# Reading a nanobody–Cas2 interface through its side chains

Our starting design is a 125-residue nanobody, modelled against a helix and the following loop of Cas2, a CRISPR-associated endoribonuclease from a Clostridiaceae bacterium. Every structure here is computed, and so is every gain, loss or draw; nothing has been measured.

Target: MLVLVSYDVETKNLQGQRRLRKISRICLKYGIRVQNSVFECHVNASQKITLTQEILSVADLTCDSIRIYEMGNRYKGRVEHYGIKSTDDVKSDVIIV

Starting nanobody: QVQLVESGGGSVQAGGSLRLSCVASGDDFDLIWAGWFRQAPGKEREGVAALNNLNGNTYYADSVKGRFTVSLDNAKNTVYLQMNSLKPEDTALYYCAAVVFLLNPSSGPEFKFYWGQGTQVTVSA

Backbone model:
């Protein structure tokens, strides 16, 4: 299944940056970064449970916001991208606003 | 602080049933998320079942779907895993994990993540 992880981190200095880096490393085990804090992960049901646990073990839920969307098999053709960079160039963070 | 203690493991023949319990105890808290994981000898730990207590959604590994049920008794702060139609491949050490919201910690309210110590489940052919 495709799982979209959106992670909005409180960036009040180094601790928030470290959490974002750890979340990125976790999500990149299963997928790609498509925006600065948005990941597309390909997982089975067991891996989705593990992915959720790994994220929650790092997050600070008092100041972070995490959304995990399970996308069904009908997600092809339902994703639109606008901008200079494609999803294939996700590691560059060129869309930083 | 909160502690998670699993119980209900044991030996059973294939086709049998077991119910695992995970009791969360300690300071005043609310359970936010709970999960069951298992690790068989020589294998990596895998997610088995989970419950999001904020929206009531449940999640299951494909290998246990239709046979296992995760549930929560909020009054007892106890997470259950009902395991039916057990197979030898379900043999593993089963762990409980949870995210709690601490209501009155020394430094103010906060979310914390905890693991249990595990309970053994053995299914003989």
């Amino acid at each position: 299944m495709l799982v979209l992880v959106s992670y909005d981190v409180e960036t009040k200095n180094l601790q928030g940056q470290r959490r974002l880096r750890k979340i990125s490393r976790i999500c990149l085990k299963y997928g790609i970064r498509v925006q600065n804090s948005v990941f597309e992960c390909h997982v089975n049901a067991s891996q989705k449970i593990t992915l959720t646990q790994e994220i929650l073990s790092v997050a600070d839920l008092t100041c972070d916001s995490i959304r995990i969307y399970e996308m069904g098999n009908r997600y092809k053709g339902r994703v639109e991208h606008y901008g200079i960079k494609s999803t294939d160039d996700v590691k560059s963070d060129v869309i930083i606003v | 602080q909160v502690q998670l203690v699993e119980s209900g493991g044991g030996s059973v023949q294939a086709g049998g049933s077991l119910r695992l319990s995970c009791v969360a105890s300690g300071d005043d808290f609310d359970l936010i998320w709970a999960g069951w994981f298992r690790q068989a000898p020589g294998k990596e730990r895998e997610g088995v079942a989970a419950l999001n207590n904020l929206n009531g959604n449940t999640y299951y590994a494909d290998s246990v779907k239709g046979r296992f049920t995760v549930s929560l008794d909020n009054a007892k702060n106890t997470v259950y895993l009902q395991m039916n139609s057990l197979k030898p491949e379900d043999t593993a050490l089963y762990y409980c994990a949870a995210v709690v919201f601490l209501l009155n910690p020394s430094s103010g309210p906060e979310f914390k993540f905890y693991w249990g110590q595990g309970t053994q489940v053995t299914v003989s052919a």

Residues are numbered sequentially along each chain, without an antibody numbering scheme.

At one end of the target helix, the nanobody's G47 makes backbone hydrogen bonds to S46 and T50, while its A61 rests on S46. The target's I49 meets the binder's F37, A50 and Y59. Further along, the binder's W33, F37, V99, F113 and W115 together cover the target's Q53, L56 and S57. Finally, F111 of CDR3 lies against the target's loop residues L61 and T62.

Each variant is compared with the baseline, the best design up to that point.

## 1. W33->R

Assuming the binder acquires W33->R, the complex is predicted to be much less stable. In the baseline, this CDR1 tryptophan lies against the target's Q53 and L56. With arginine there is no reliable pose to inspect, but a flexible, charged chain is probably a poor substitute for a broad ring beside a leucine.

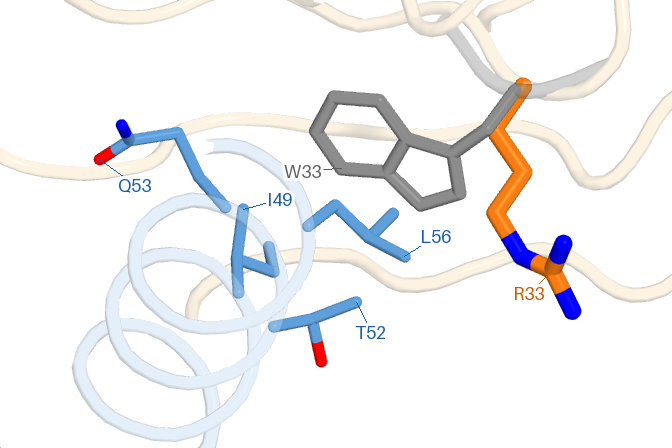
W33->R overlaid on the baseline pose near target I49, T52, Q53 and L56, with the old side chain gray, the new one orange and target residues blue. Only one of the repeated predictions is pictured each time, with dashes for its possible hydrogen bonds; the text goes by what most predictions agree on, which may be fewer bonds.

## 2. A50->V, Y59->R and V99->L

The predicted summary for A50->V, Y59->R and V99->L: a major setback. The binder's A50 and Y59, both in CDR2, normally touch the target's I49, and V99 in CDR3 touches L56. The variant's placement is uncertain. Added bulk or the new charge could be responsible, and we cannot separate them here.

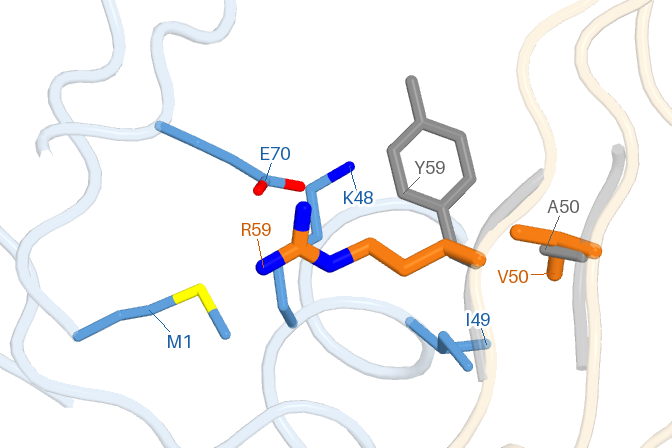
Y59->R and A50->V overlaid on the baseline pose, with target M1, K48, I49 and E70.

## 3. F111->V

For F111->V, the computed call on binding is strongly unfavorable. The phenylalanine spans the target's L61 and T62, whereas the valine variant finds no convincing pose. Valine is also hydrophobic, so its shorter reach or branched shape may be the problem.

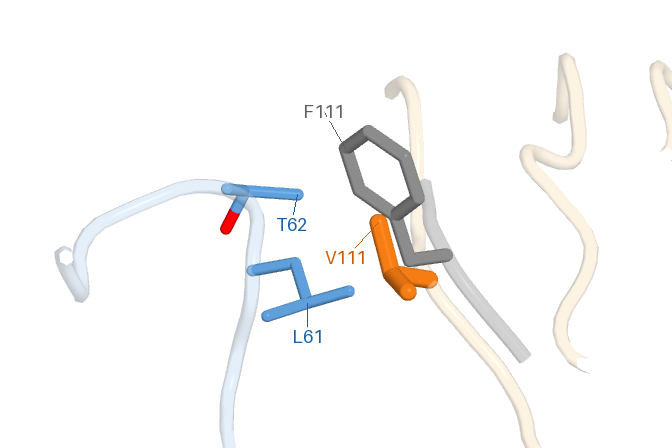
F111->V overlaid on the baseline pose, with target L61 and T62.

## 4. P109->N

With P109->N, the complex is expected to be more stable. Both side chains only graze the target's T62, so the contacts do not explain the gain. Replacing proline may let CDR3 settle differently, and asparagine's amide suits a neighborhood with a threonine hydroxyl. N109 joins the baseline.

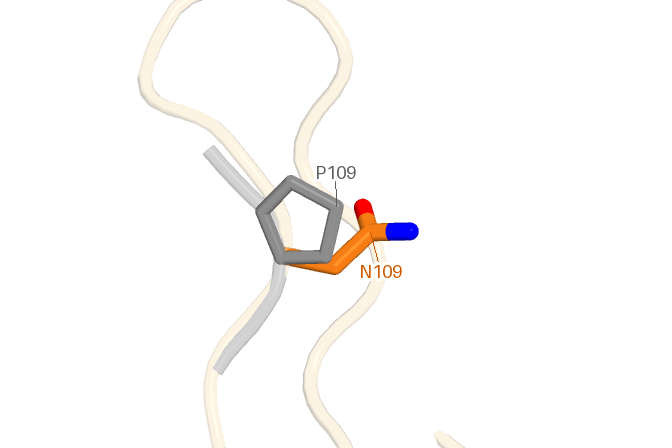
P109->N, with no target residue close enough to draw.

## 5. Y59->R, F111->P and F113->Y

Together, Y59->R, F111->P and F113->Y amount to a large predicted setback. Three binder rings are altered at once: Y59 on the target's I49, F111 on L61 and T62, and F113 on Q53, L56 and S57. No trustworthy pose emerges, and no single change can take the blame.

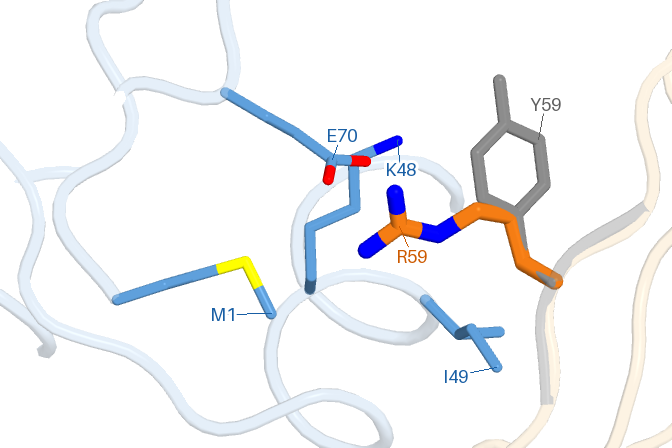
Y59->R overlaid on the baseline pose, with target M1, K48, I49 and E70.

## 6. F111->Y

The modelled effect of F111->Y on binding is unfavorable. Tyrosine touches the target's L61 and T62 just as phenylalanine does, leaving no obvious cause. Perhaps its hydroxyl gives up some contact with water without finding a partner. The baseline keeps F111.

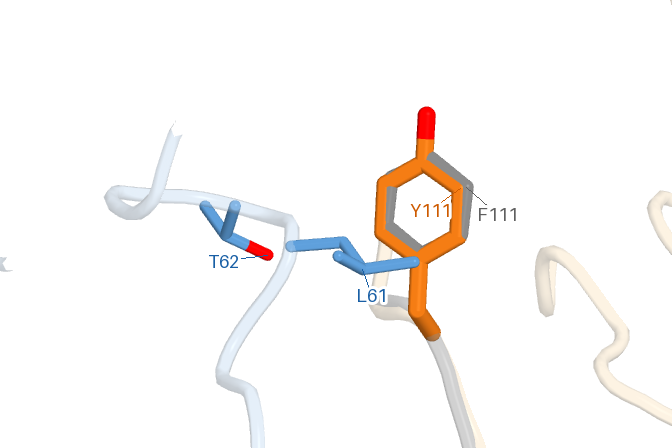
F111->Y beside target L61 and T62.

## 7. V99->L, F111->Y and F113->I

If the binder takes on V99->L, F111->Y and F113->I, the predicted complex is far less stable. L99 reaches the target's L61 as well as L56, and Y111 keeps the loop contacts. I113, however, holds only S57, losing Q53 and L56. That shrunken footprint is a plausible cause, though the tyrosine already carries a cost on this baseline.

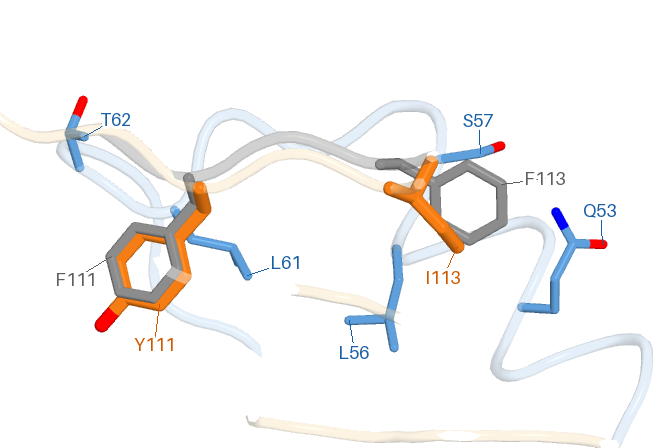
F113->I and F111->Y with target Q53, L56, S57, L61 and T62.

## 8. E110->K

E110->K comes out as a predicted improvement. This CDR3 position barely brushes the target's T62 before or after, and no salt bridge appears. Reversing the charge might ease long-range repulsion from acidic target residues such as D60, but that is conjecture. K110 is carried forward.

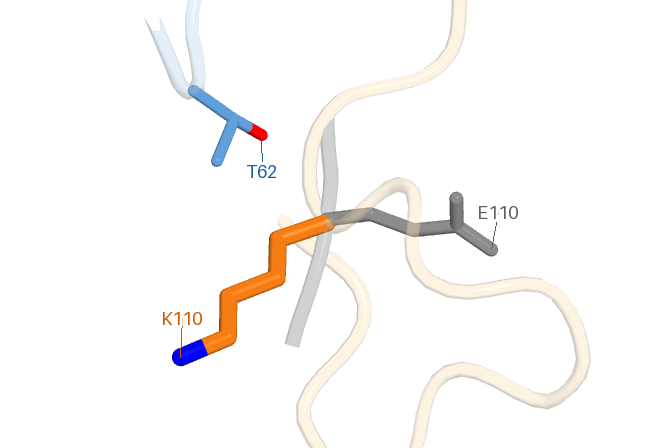
E110->K near target T62.

## 9. N57->K, F101->R and F111->Y

For N57->K, F101->R and F111->Y together, the computed verdict is favorable. Neither position 57 in CDR2 nor 101 in CDR3 has a lasting target contact, before or after, and Y111 still covers the target's L61 and T62.

Since F111->Y alone was a predicted loss on an earlier baseline, the new positive charges may supply the gain, or the tyrosine may behave differently in its new surroundings. All three changes enter the baseline, where K110 now makes a backbone hydrogen bond to the target's T62.

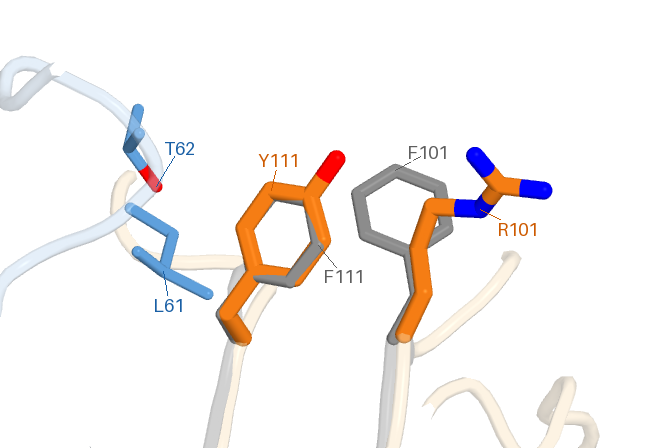
F111->Y and F101->R with target L61 and T62.

## 10. V99->L, K110->P and Y111->N

Given V99->L, K110->P and Y111->N, the complex should be about as stable as before, according to the prediction. L99 stays on the target's L56. P110 trades the backbone hydrogen bond for packing against T62, while N111 keeps only L61. The proline may cover what the asparagine leaves open, so a ring at 111 is not indispensable in every setting. The baseline stands.

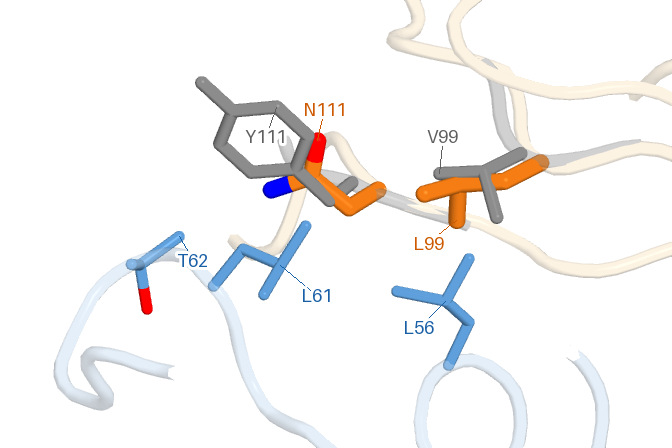
Y111->N and V99->L with target L56, L61 and T62.

## 11. Y111->I

The predicted summary for Y111->I: a setback. Isoleucine keeps the target's L61 but loses T62, this time with no accompanying change to compensate. As with valine earlier, a branched aliphatic side chain seems to fit this loop less well than a flat ring.

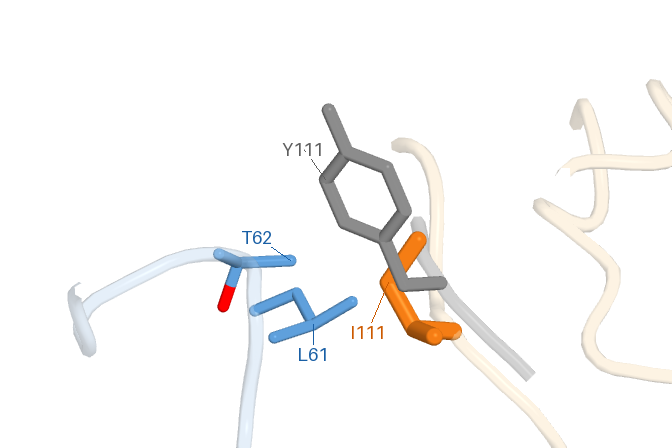
Y111->I beside target L61 and T62.

## 12. Y59->R, G108->W and K110->S

The computed call for Y59->R, G108->W and K110->S is strongly unfavorable. The nanobody adopts a different pose. R59 leaves the target's I49 and forms a salt bridge with D60, close to the like-charged R19. W108 lands on E70, whereas the glycine only skimmed T62. S110 loses the backbone bond to T62 and just grazes I49. The new contacts apparently fail to repay the loss of the original arrangement.

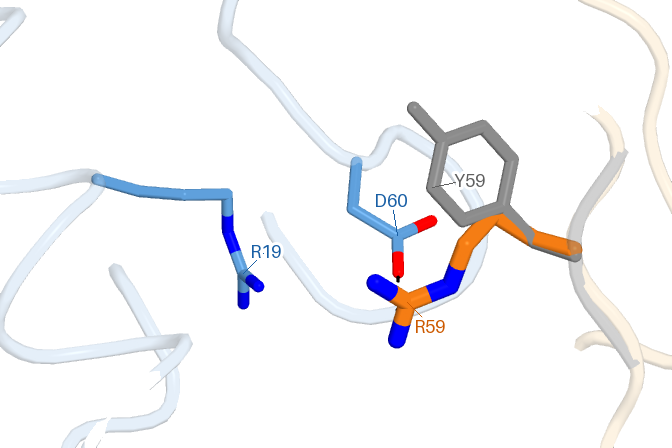
Y59->R with the old binder laid onto the new pose, showing target R19 and D60.

## 13. Y59->R

With Y59->R alone, the complex is predicted to be much less stable. The tyrosine's contact with the target's I49 disappears, and arginine sits against D60 instead. This change is therefore damaging by itself and may have contributed to each earlier combination containing it. The hydrophobic I49 probably suits an aromatic face better than a charged group.

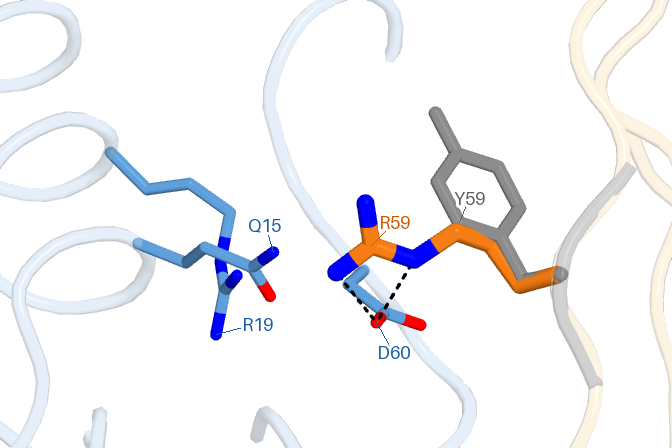
Y59->R with the old binder laid onto the new pose, showing target Q15, R19 and D60.

## 14. W33->Y

W33->Y registers as a predicted setback. In the current baseline, tryptophan covers the target's T52, Q53 and L56. Tyrosine retains T52 and L56 but misses Q53, suggesting that a single ring is too small to span this stretch of helix.

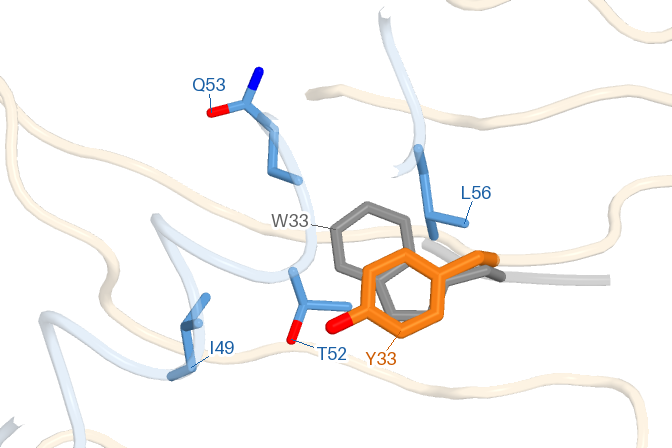
W33->Y with target I49, T52, Q53 and L56.

## 15. W33->T

For W33->T, the modelled effect on binding is strongly unfavorable. Threonine gives up the target's T52 and Q53 and scarcely reaches L56. The loss exceeds tyrosine's, consistent with a position that rewards broad, flat surface.

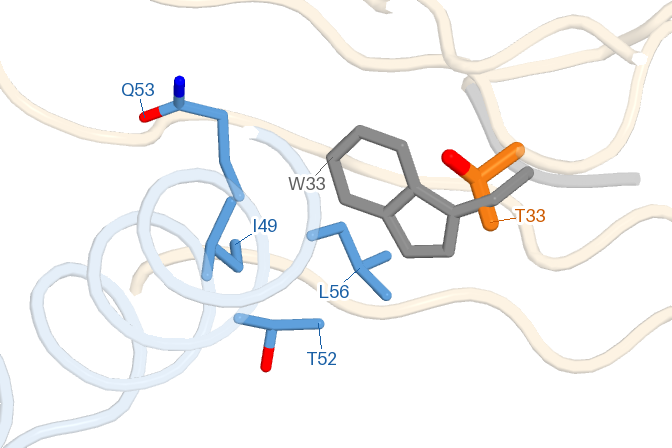
W33->T with target I49, T52, Q53 and L56.

## 16. A50->G, Y59->F and F113->M

Should the binder acquire A50->G, Y59->F and F113->M, the expected complex is far less stable. The pose changes. G50 and F59 both leave the target's I49, the first barely meeting T62 and the second resting on D60. M113 keeps no steady contact where phenylalanine covered Q53, L56 and S57. Trimming both sides of the interface may unseat the nanobody, but we cannot tell whether Y59's hydroxyl matters by itself.

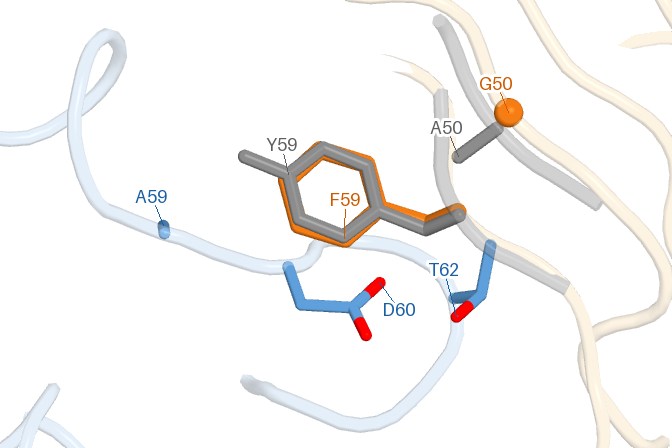
Y59->F and A50->G with the old binder laid onto the new pose, showing target A59, D60 and T62.

## 17. R101->Y

In summary, R101->Y is a predicted setback. Neither residue touches the target consistently, so the contacts offer no explanation. Arginine may help through its charge or by keeping this part of CDR3 comfortable in water. That would fit variant 9, without proving that F101->R drove its gain.

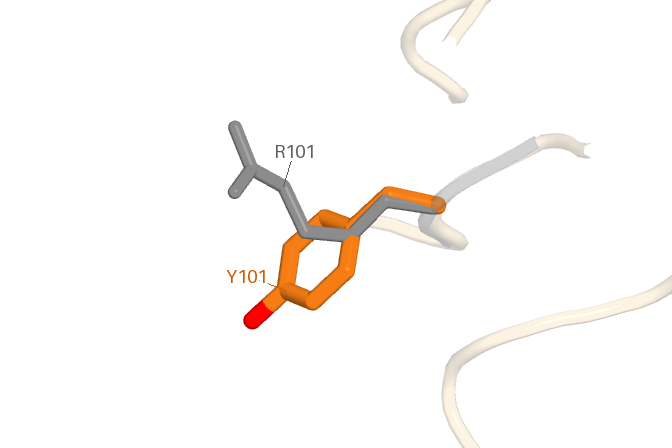
R101->Y, with no target residue close enough to draw.

## 18. W33->H, N109->K and Y111->M

The computed verdict on W33->H, N109->K and Y111->M is strongly unfavorable. H33 keeps the target's L56 but loses T52 and Q53. K109 lacks the hydrogen bond that N109 makes to T62 in this baseline, and M111 holds L61 without T62. The binder's unchanged W115 also loses Q53. With helix and loop contacts both thinned, the cost may well be shared.

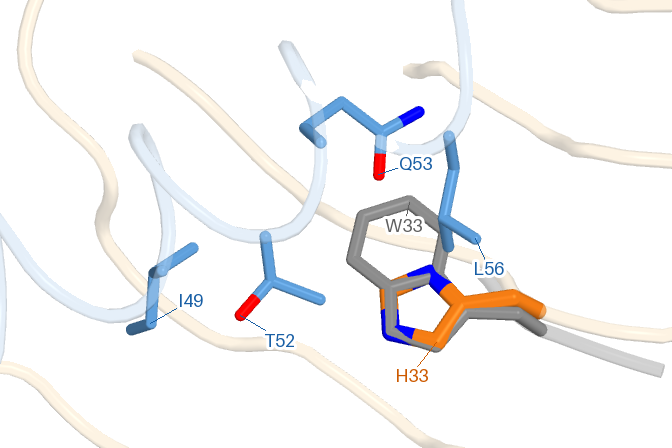
W33->H with target I49, T52, Q53 and L56.

## What this target wants

The best design is variant 9, carrying N57->K, F101->R, P109->N, E110->K and F111->Y. It is predicted to be far better than the start, with a confidently modelled interface.

Final nanobody: QVQLVESGGGSVQAGGSLRLSCVASGDDFDLIWAGWFRQAPGKEREGVAALNNLNGKTYYADSVKGRFTVSLDNAKNTVYLQMNSLKPEDTALYYCAAVVRLLNPSSGNKYKFYWGQGTQVTVSA

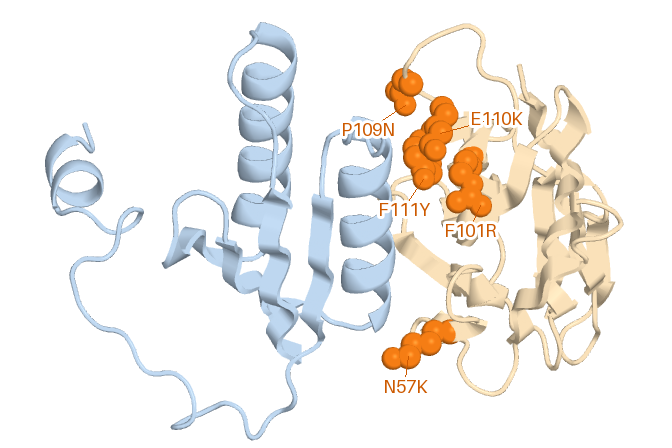
The final complex, with the target pale blue, the binder pale orange and side chains that differ from the start as orange spheres.

The predictions favor broad aromatic cover along the target helix. Keep the binder's W33 over T52, Q53 and L56, and Y59 on I49. F113 on Q53, L56 and S57 also looks valuable, though it was only changed in combinations, as were A50 and V99. The framework contacts from F37, G47, A61 and W115 persist, but those positions were never varied.

At the target loop, the predictions favor engaging both L61 and T62. A ring at binder position 111 does this, with no evidence that tyrosine itself beats phenylalanine, while N109 and the K110 backbone add hydrogen bonds to T62. Around the edges, lysine is preferred to glutamate at 110 and arginine to tyrosine at 101; K57's own contribution is unknown.

Avoid arginine at 33 or 59, smaller side chains at 33, and valine or isoleucine at 111. In these models, positive charge is welcome at some peripheral positions but costly where it replaces a ring against the helix.